Scientist: A phenylalanine on a target loop sits among side chains from two helices of our 65-residue minibinder. The target is the Immunity MXAN-0049 protein domain-containing protein from Luteitalea pratensis, or possibly one domain of it.

The target sequence is: MYVAIRSNPFHERGIFEDPILPDGISLLEGAMVDWQPSGPLIFRSNCDKDHPPRPYMGGALPVWSETLLRTFRGLGIDNIQAFPATIVTEDAAVSWTNYFAINVIGLVDAADLSASTYTKIDTAASGVPRLRFTKLVIDLAKAADLPLFRLAHSPLTLVLQARLVDALRAIPMPGGWGMAFDELGT

The starting binder is: MKIDKKVAKAIIKAAIKLSPTEFAAFMQLLKNQLDKLNKEEQEDLIELGIEVWDQYIEYRAFGPQ

Folding the sequences together gives this model.
């Protein structure tokens, strides 16, 4: 069983501006990058001292606290690159430095398109159509028991094994991990 | 208050083109309306806000194509 990771911007603070990356570098295409940033990646948010960032912060790029990164790695997730990140307030007066921007490795063609409901958005530079799903069904054979991956037809959709959600929920974290999950059909 | 689908599409189209600062302010405006609405209206606005957020993030990631 798999879930998709979701955000709820009405109940939580968010990252509204990602850093501009060098030409030819993408952390959204499921491929390892051979890149050493010159400093931490800076993400601008509407957090403040009374509403600090959650362990999971993410729009397009997932941004994980050090604790969440360690926890996922301890649960067997090994298909990621982590880059030091800093989350700042809108005016950059306050910052939080124990975060990492995450490149999830794997664009997996795991959607069961015949059982799913979707519309076409456009076509990626790779030639793969980008789809917007209203009902997403996973083909378990194509998912191949991978613990975490990006969906090839919807690269901003992070797909996670439900057993890992159960494992996360069993670990005490005051205030939670900052993720919501949609259960996916098979 | 039901939000007409044409109005919702127009709102999304305008909102995804906002700068990050403008978008954060827009989302805060939507949040501020929740306390003024009945339960059914809150559910409708939350649904719109999630769709606006999802399409904004998609627009930032992939831009005008």
């Amino acid at each position: 069983m798999y879930v998709a990771i979701r955000s709820n911007p009405f109940h939580e603070r968010g990252i509204f501006e990602d850093p501009i990356l060098p030409d030819g570098i993408s952390l959204l295409e499921g491929a390892m990058v051979d890149w050493q940033p010159s400093g931490p990646l800076i993400f601008r948010s509407n957090c403040d001292k009374d509403h600090p960032p959650r362990p999971y912060m993410g729009g397009a790029l997932p941004v994980w606290s050090e604790t969440l990164l360690r926890t996922f790695r301890g649960l067997g997730i090994d298909n990621i690159q982590a880059f030091p990140a800093t989350i700042v307030t809108e005016d950059a007066a306050v910052s939080w430095t124990n975060y990492f921007a995450i490149n999830v490795i794997g664009l997996v063609d795991a959607a069961d398109l015949s059982a799913s409901t979707y519309t076409k958005i456009d076509t990626a530079a790779s030639g793969v159509p980008r789809l917007r799903f209203t009902k997403l069904v996973i083909d378990l054979a194509k998912a191949a028991d991978l613990p975490l991956f990006r969906l090839a037809h919807s690269p901003l959709t992070l797909v996670l094994q439900a057993r890992l959600v159960d494992a996360l929920r069993a670990i005490p974290m005051p205030g939670g991990w900052g993720m919501a999950f949609d259960e996916l059909g098979t | 208050m039901k939000i007409d689908k044409k109005v919702a599409k127009a709102i999304i189209k305008a909102a995804i083109k906002l700068s990050p600062t403008e978008f954060a302010a827009f989302m805060q405006l939507l949040k501020n309306q929740l306390d003024k609405l009945n339960k059914e209206e809150q559910e409708d606005l939350i649904e719109l806000g999630i769709e606006v957020w999802d399409q904004y993030i998609e627009y930032r990631a992939f831009g005008p194509q």

Colleague: That is the target's Phe10. Binder helix 2 also covers target Pro9 and Phe16, while helix 3 reaches Gly59, Arg132 and Leu156. All the structures and binding effects here come from computational prediction, with nothing measured.

Scientist: Would you rate the binder mutations Ala24 to Met and Ile57 to Phe as positive, negative or null for affinity?

Colleague: Null, most likely, as predicted. Met24 extends to target Asn46 and Glu90, and Phe57 adds target Phe16. The extra contact brings no clear benefit, so the starting binder remains the working design.

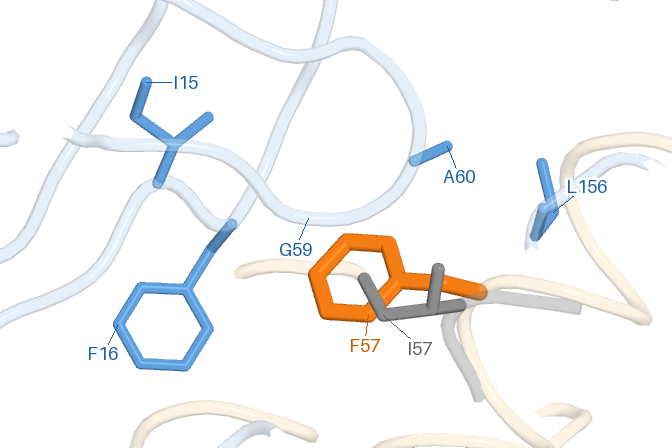
Ile57 to Phe near target Phe16, Gly59 and Ala60, with the old side chain gray, the new one orange and target residues blue. Each close-up shows one of several predicted models, with close polar atoms joined by dashes; the description keeps to bonds found in a majority of the models.

Scientist: Good or bad for binding: Phe23 to Tyr, Glu58 to Tyr and Ala61 to Ser?

Colleague: Very bad, the prediction says. This mutant cannot be placed reliably on the target. Glu58 normally forms a salt bridge with target Arg132 and Ala61 rests on target Leu156, so losing a charge and making a nonpolar contact polar may both hurt.

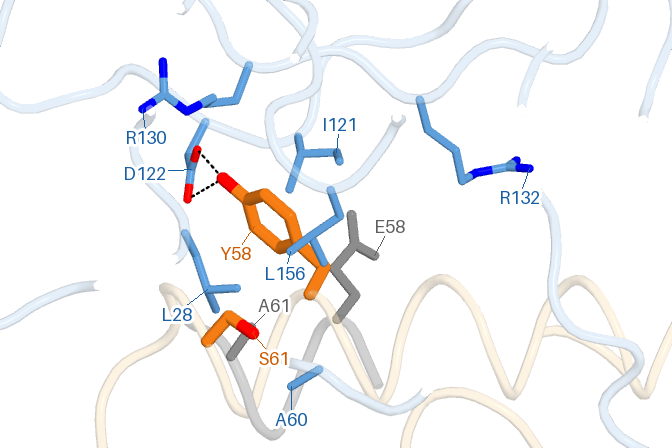
Glu58 to Tyr and Ala61 to Ser, with target Arg130, Arg132 and Leu156.

Scientist: How do Trp53 to Tyr and Ile57 to His affect the thermodynamic favourability of binding?

Colleague: It is predicted to go up. Tyr53 keeps the tryptophan's contacts with target Pro9 and Phe16 and adds hydrogen bonds to the backbone of Ile15 and Gly58. His57 stays against target Gly59 and Ala60 and also bonds to the Ile15 backbone. Elsewhere, binder Asp54 gains a salt bridge with target Arg6. Rings with well-placed polar groups seem to suit this accessible loop backbone, though neither mutation can be credited alone. Both enter the working design.

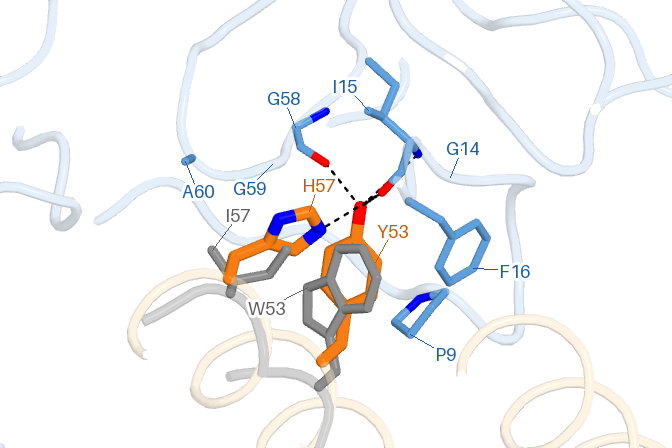
Trp53 to Tyr and Ile57 to His, with target Pro9, Ile15, Phe16, Gly58 and Gly59.

Scientist: With Tyr53 to Gly, Glu58 to Ile and Phe62 to Tyr, would the binder lose grip?

Colleague: Yes, its predicted grip loosens greatly, and no dependable binding arrangement emerges. Glycine removes the ring and hydroxyl at 53 and tends to destabilize helices, while isoleucine cannot replace Glu58's salt bridges to target Arg130 and Arg132. Either could contribute, and Tyr62's part is unknown.

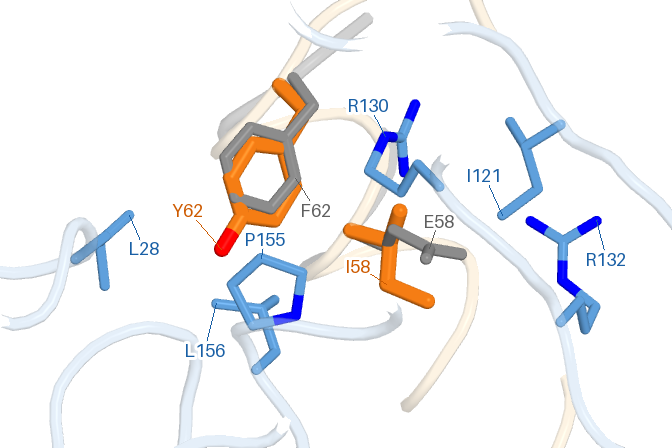
Phe62 to Tyr and Glu58 to Ile, laid onto the working design's pose near target Arg130, Arg132 and Leu156.

Scientist: Describe the change in affinity from Phe23 to Tyr, Met27 to Pro and Phe62 to Ser.

Colleague: Predicted affinity falls steeply, and the mutant's placement is uncertain. Proline probably disrupts helix 2 where Met27 meets target Pro9, Phe10 and Phe16. Serine is also too small to cover target Leu28, Arg130, Pro155 and Leu156 as Phe62 does.

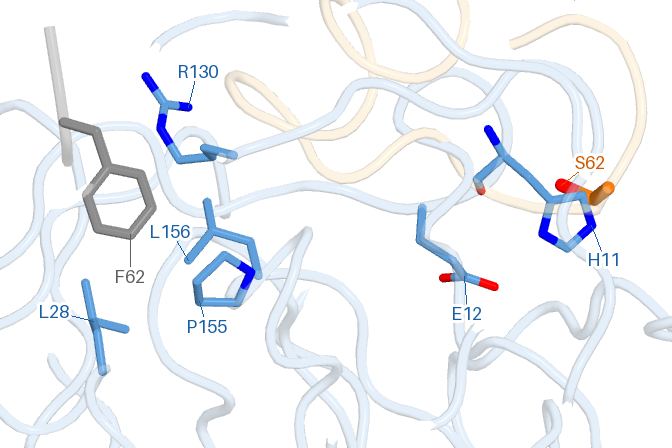
Phe62 to Ser, laid onto the working design's pose near target Leu28, Arg130, Pro155 and Leu156.

Scientist: Do His57 to Phe and Glu58 to Gln reduce binding?

Colleague: Yes, they reduce predicted binding. Phe57 touches more of the target but cannot hydrogen-bond to its Ile15 backbone. Neutral Gln58 lies against target Ile121, without the salt bridges. Added packing apparently fails to repay the lost polar interactions.

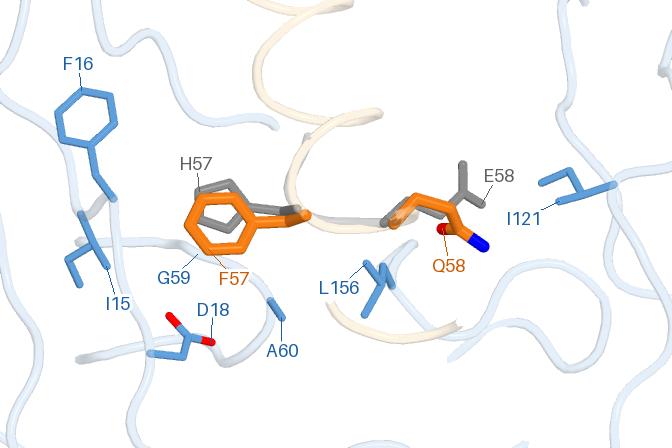
His57 to Phe and Glu58 to Gln, with target Ile15, Phe16, Gly59 and Ile121.

Scientist: How would you rate Thr21 to Pro, Asn32 to Gln and His57 to Ile?

Colleague: Negative for predicted affinity, most likely. Pro21 loses threonine's hydrogen bond to target Glu90, and position 32 has no lasting contact either way. Ile57 still meets target Gly59 and Ala60 but gives up the Ile15 bond, again suggesting that histidine's polarity is useful.

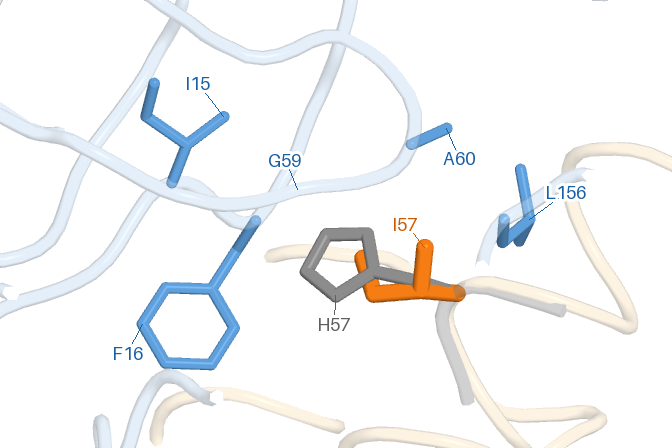
His57 to Ile, with target Ile15, Gly59 and Ala60.

Scientist: Is Phe23 to Tyr with Glu58 to Ala good or bad?

Colleague: Bad for modelled binding, by a wide margin. Position 23 loses contact with target Phe16, and Ala58 only grazes target Leu156, leaving both arginines without their partner. The missing charge is a plausible cause, but this mutant does not separate the two effects.

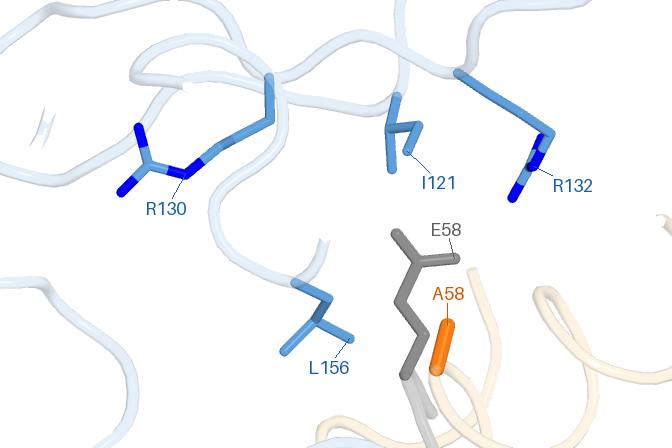
Glu58 to Ala, with target Arg130, Arg132 and Leu156.

Scientist: What happens to the favourability of binding with Phe23 to Tyr, Leu34 to Tyr and Ile46 to Thr?

Colleague: It goes up in the prediction. Tyr34 keeps leucine's contact with target Phe10 and also reaches His11, lying against it and forming a hydrogen bond. The smaller Thr46 only brushes Phe10, while binder Leu45 now settles against that ring. Tyr23 retains target Phe16, so it is tolerated here despite appearing in several poor mutants. The His11 interaction may explain the gain, but it is not isolated. All three mutations join the working design.

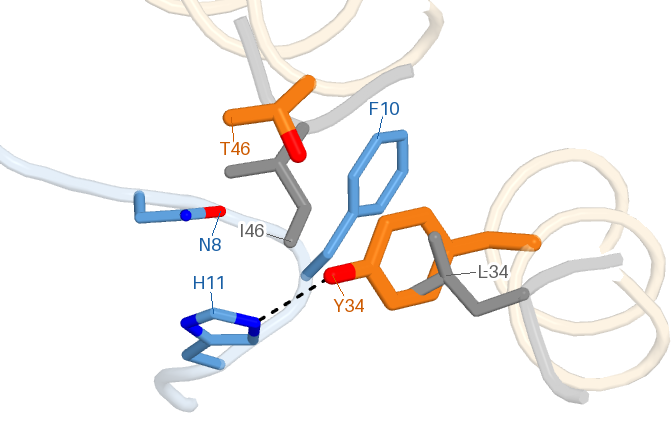
Leu34 to Tyr and Ile46 to Thr, with target Asn8, Phe10 and His11.

Scientist: Would a mutant with Tyr23 to Asp, Tyr34 to Leu and Glu51 to Lys lose grip?

Colleague: Yes, its grip is expected to loosen sharply, with no trustworthy complex to inspect. From the old contacts, I infer that Asp23 puts a charge beside the target's nonpolar Phe16, Leu34 forfeits the bond to His11, and Lys51 brings positive charge near Arg132.

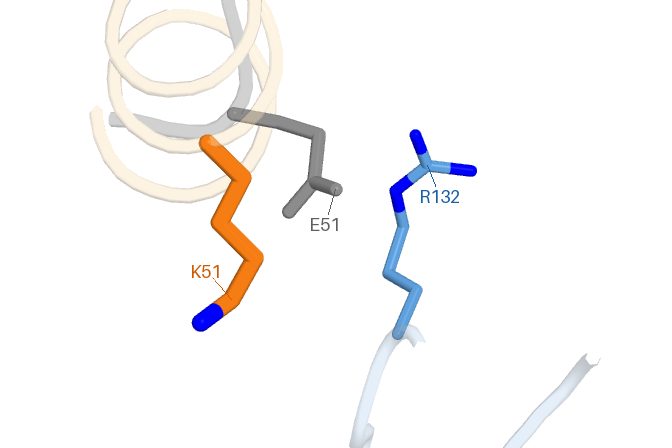
Glu51 to Lys, laid onto the working design's pose near target Arg132.

Scientist: How does affinity change with Tyr34 to Phe and Gln55 to Leu?

Colleague: Predicted affinity falls a long way. Phe34 keeps target Phe10 but loses His11, which suggests the hydroxyl matters. Leu55 stays on target Arg132 and adds Ile121, yet binder Glu58 loses its bridge to Arg132 and binder His57 its backbone bond. The damage could come from either site.

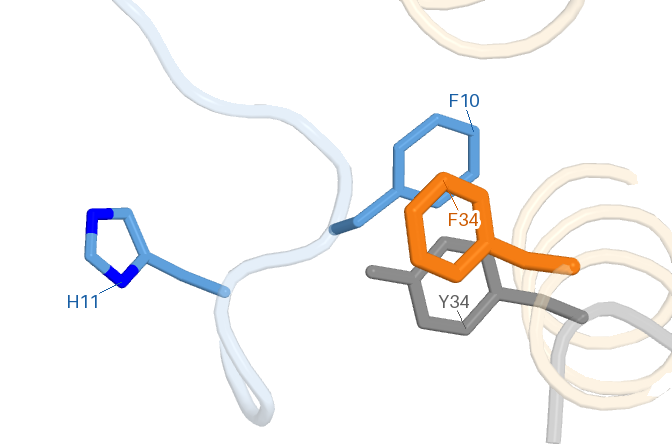
Tyr34 to Phe, with target Phe10 and His11.

Scientist: Is binding reduced by Pro20 to Tyr, Tyr34 to Ile and Thr46 to Gln?

Colleague: Yes, computed binding is reduced. Tyr20 trades contact with target Glu17 for a backbone bond to Gly14, while binder Tyr23 and Ala24 come away from target Phe16. Ile34 keeps target Phe10 without His11, and Gln46 only skims Phe10. The losses seem to outweigh the new bond.

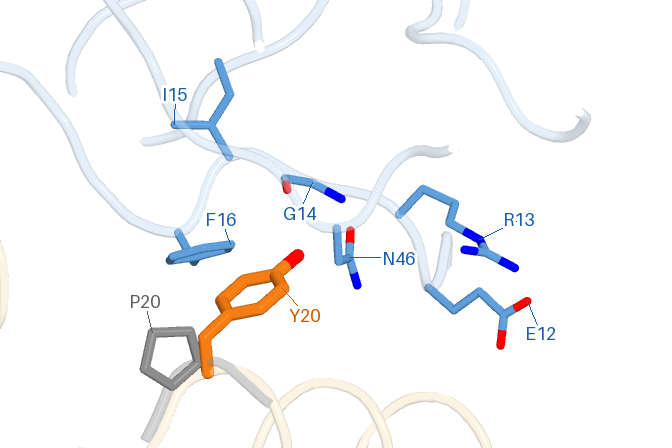
Pro20 to Tyr near target Gly14 and Phe16, with the old binder laid onto the new pose.

Scientist: Positive, negative or null: Tyr53 to Ala and Tyr56 to Arg?

Colleague: Strongly negative for predicted affinity. In the current working design, Tyr53 lies on target Ser7 and Pro9 and bonds to the Gly59 backbone, while Tyr56 contacts target Phe16 and bonds to its backbone. Neither replacement holds a stable contact, so the combination of ring and hydroxyl looks valuable here.

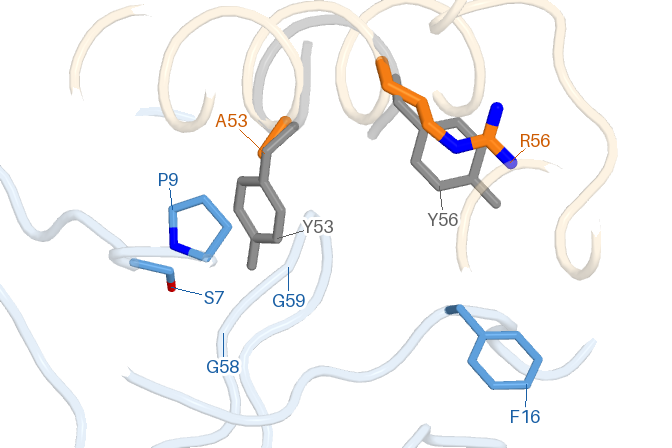
Tyr53 to Ala and Tyr56 to Arg, with target Ser7, Pro9, Phe16 and Gly59.

Scientist: Are Lys31 to Asp and Ala61 to Glu good or bad for binding?

Colleague: Very bad, as modelled. Glu61 leaves alanine's spot on target Leu156 for Leu28 and Ala60, and comes close to Asp18, which probably repels it. Asp31 touches target Phe10 as lysine does, but binder Tyr34 loses its Phe10 contact and its bond to His11.

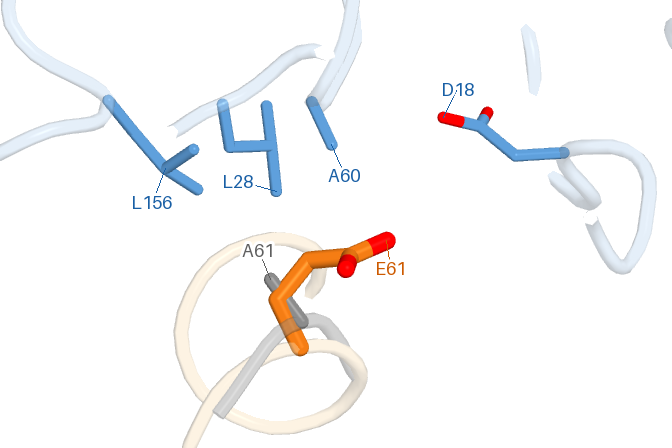
Ala61 to Glu, with target Asp18, Leu28, Ala60 and Leu156.

Scientist: How does the favourability of binding respond to Met27 to Phe, Ile50 to Ser and Glu51 to Asp?

Colleague: It is predicted to go down. Phe27 adds target Phe10 and Phe16 to methionine's Pro9 contact, while positions 50 and 51 shed only faint contacts. Binder Pro20 and Ala61 also slip off the target. With gains and losses mixed, the contacts give no clear explanation.

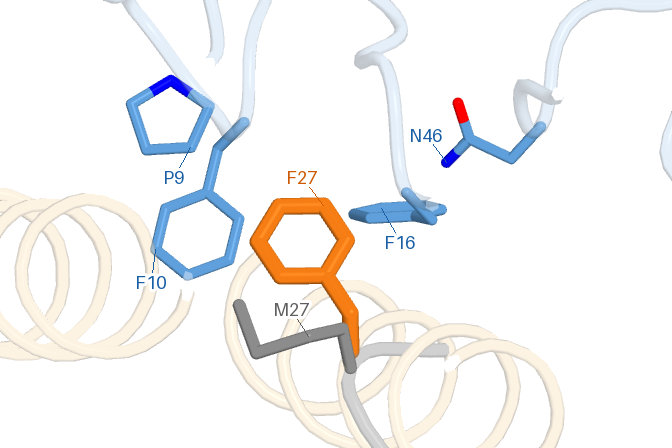
Met27 to Phe, with target Pro9, Phe10 and Phe16.

Scientist: Would Ala24 to Leu and Leu45 to Ala loosen the grip?

Colleague: Yes, the modelled grip loosens. Leu24 keeps target Phe16 and adds Asn46 and Glu90, while Ala45 scarcely reaches target Phe10. Met24 makes the same contacts in a mutant with little net change, so I suspect the loss of Leu45's bulk against Phe10.

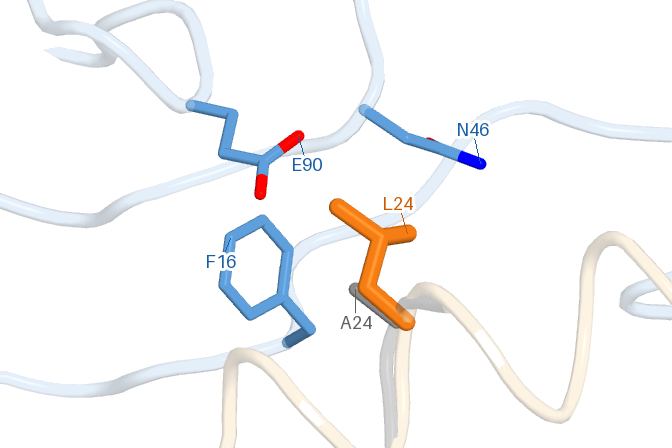
Ala24 to Leu, with target Phe16, Asn46 and Glu90.

Scientist: Which design comes out best overall?

Colleague: The working design carrying Phe23 to Tyr, Leu34 to Tyr, Ile46 to Thr, Trp53 to Tyr and Ile57 to His. Its predicted binding is far better than the starting binder's, and its interface is modelled with confidence.

Its sequence is: MKIDKKVAKAIIKAAIKLSPTEYAAFMQLLKNQYDKLNKEEQEDLTELGIEVYDQYHEYRAFGPQ

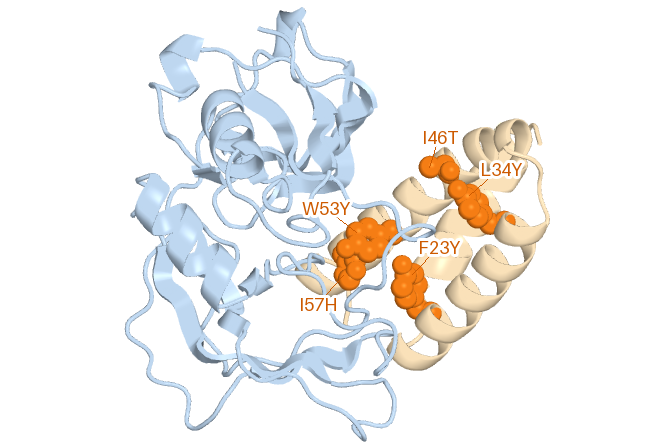
The whole final complex, with the target pale blue, the binder pale orange and side chains that differ from the start as orange spheres.

Scientist: So what does this target want from a binder?

Colleague: The predictions favor nonpolar cover for its loop phenylalanines. Binder Leu30, Tyr34, Leu45 and the chain of Lys31 surround target Phe10, while binder Pro20, an aromatic ring at 23 and Ala24 meet target Phe16. They also favor rings that can hydrogen-bond: Tyr34 for target His11, and Tyr53, Tyr56 and His57 for the target's loop backbone. Further along helix 3, they favor Glu58 facing target Arg130 and Arg132, with small Ala61 and aromatic Phe62 against target Leu156.

Because the mutations come in groups, each preference is an inference. Still, the predictions argue against removing the charge at 58, placing acids at 23 or 61, putting proline or glycine within the contact helices, or trading these hydrogen bonds for extra bulk.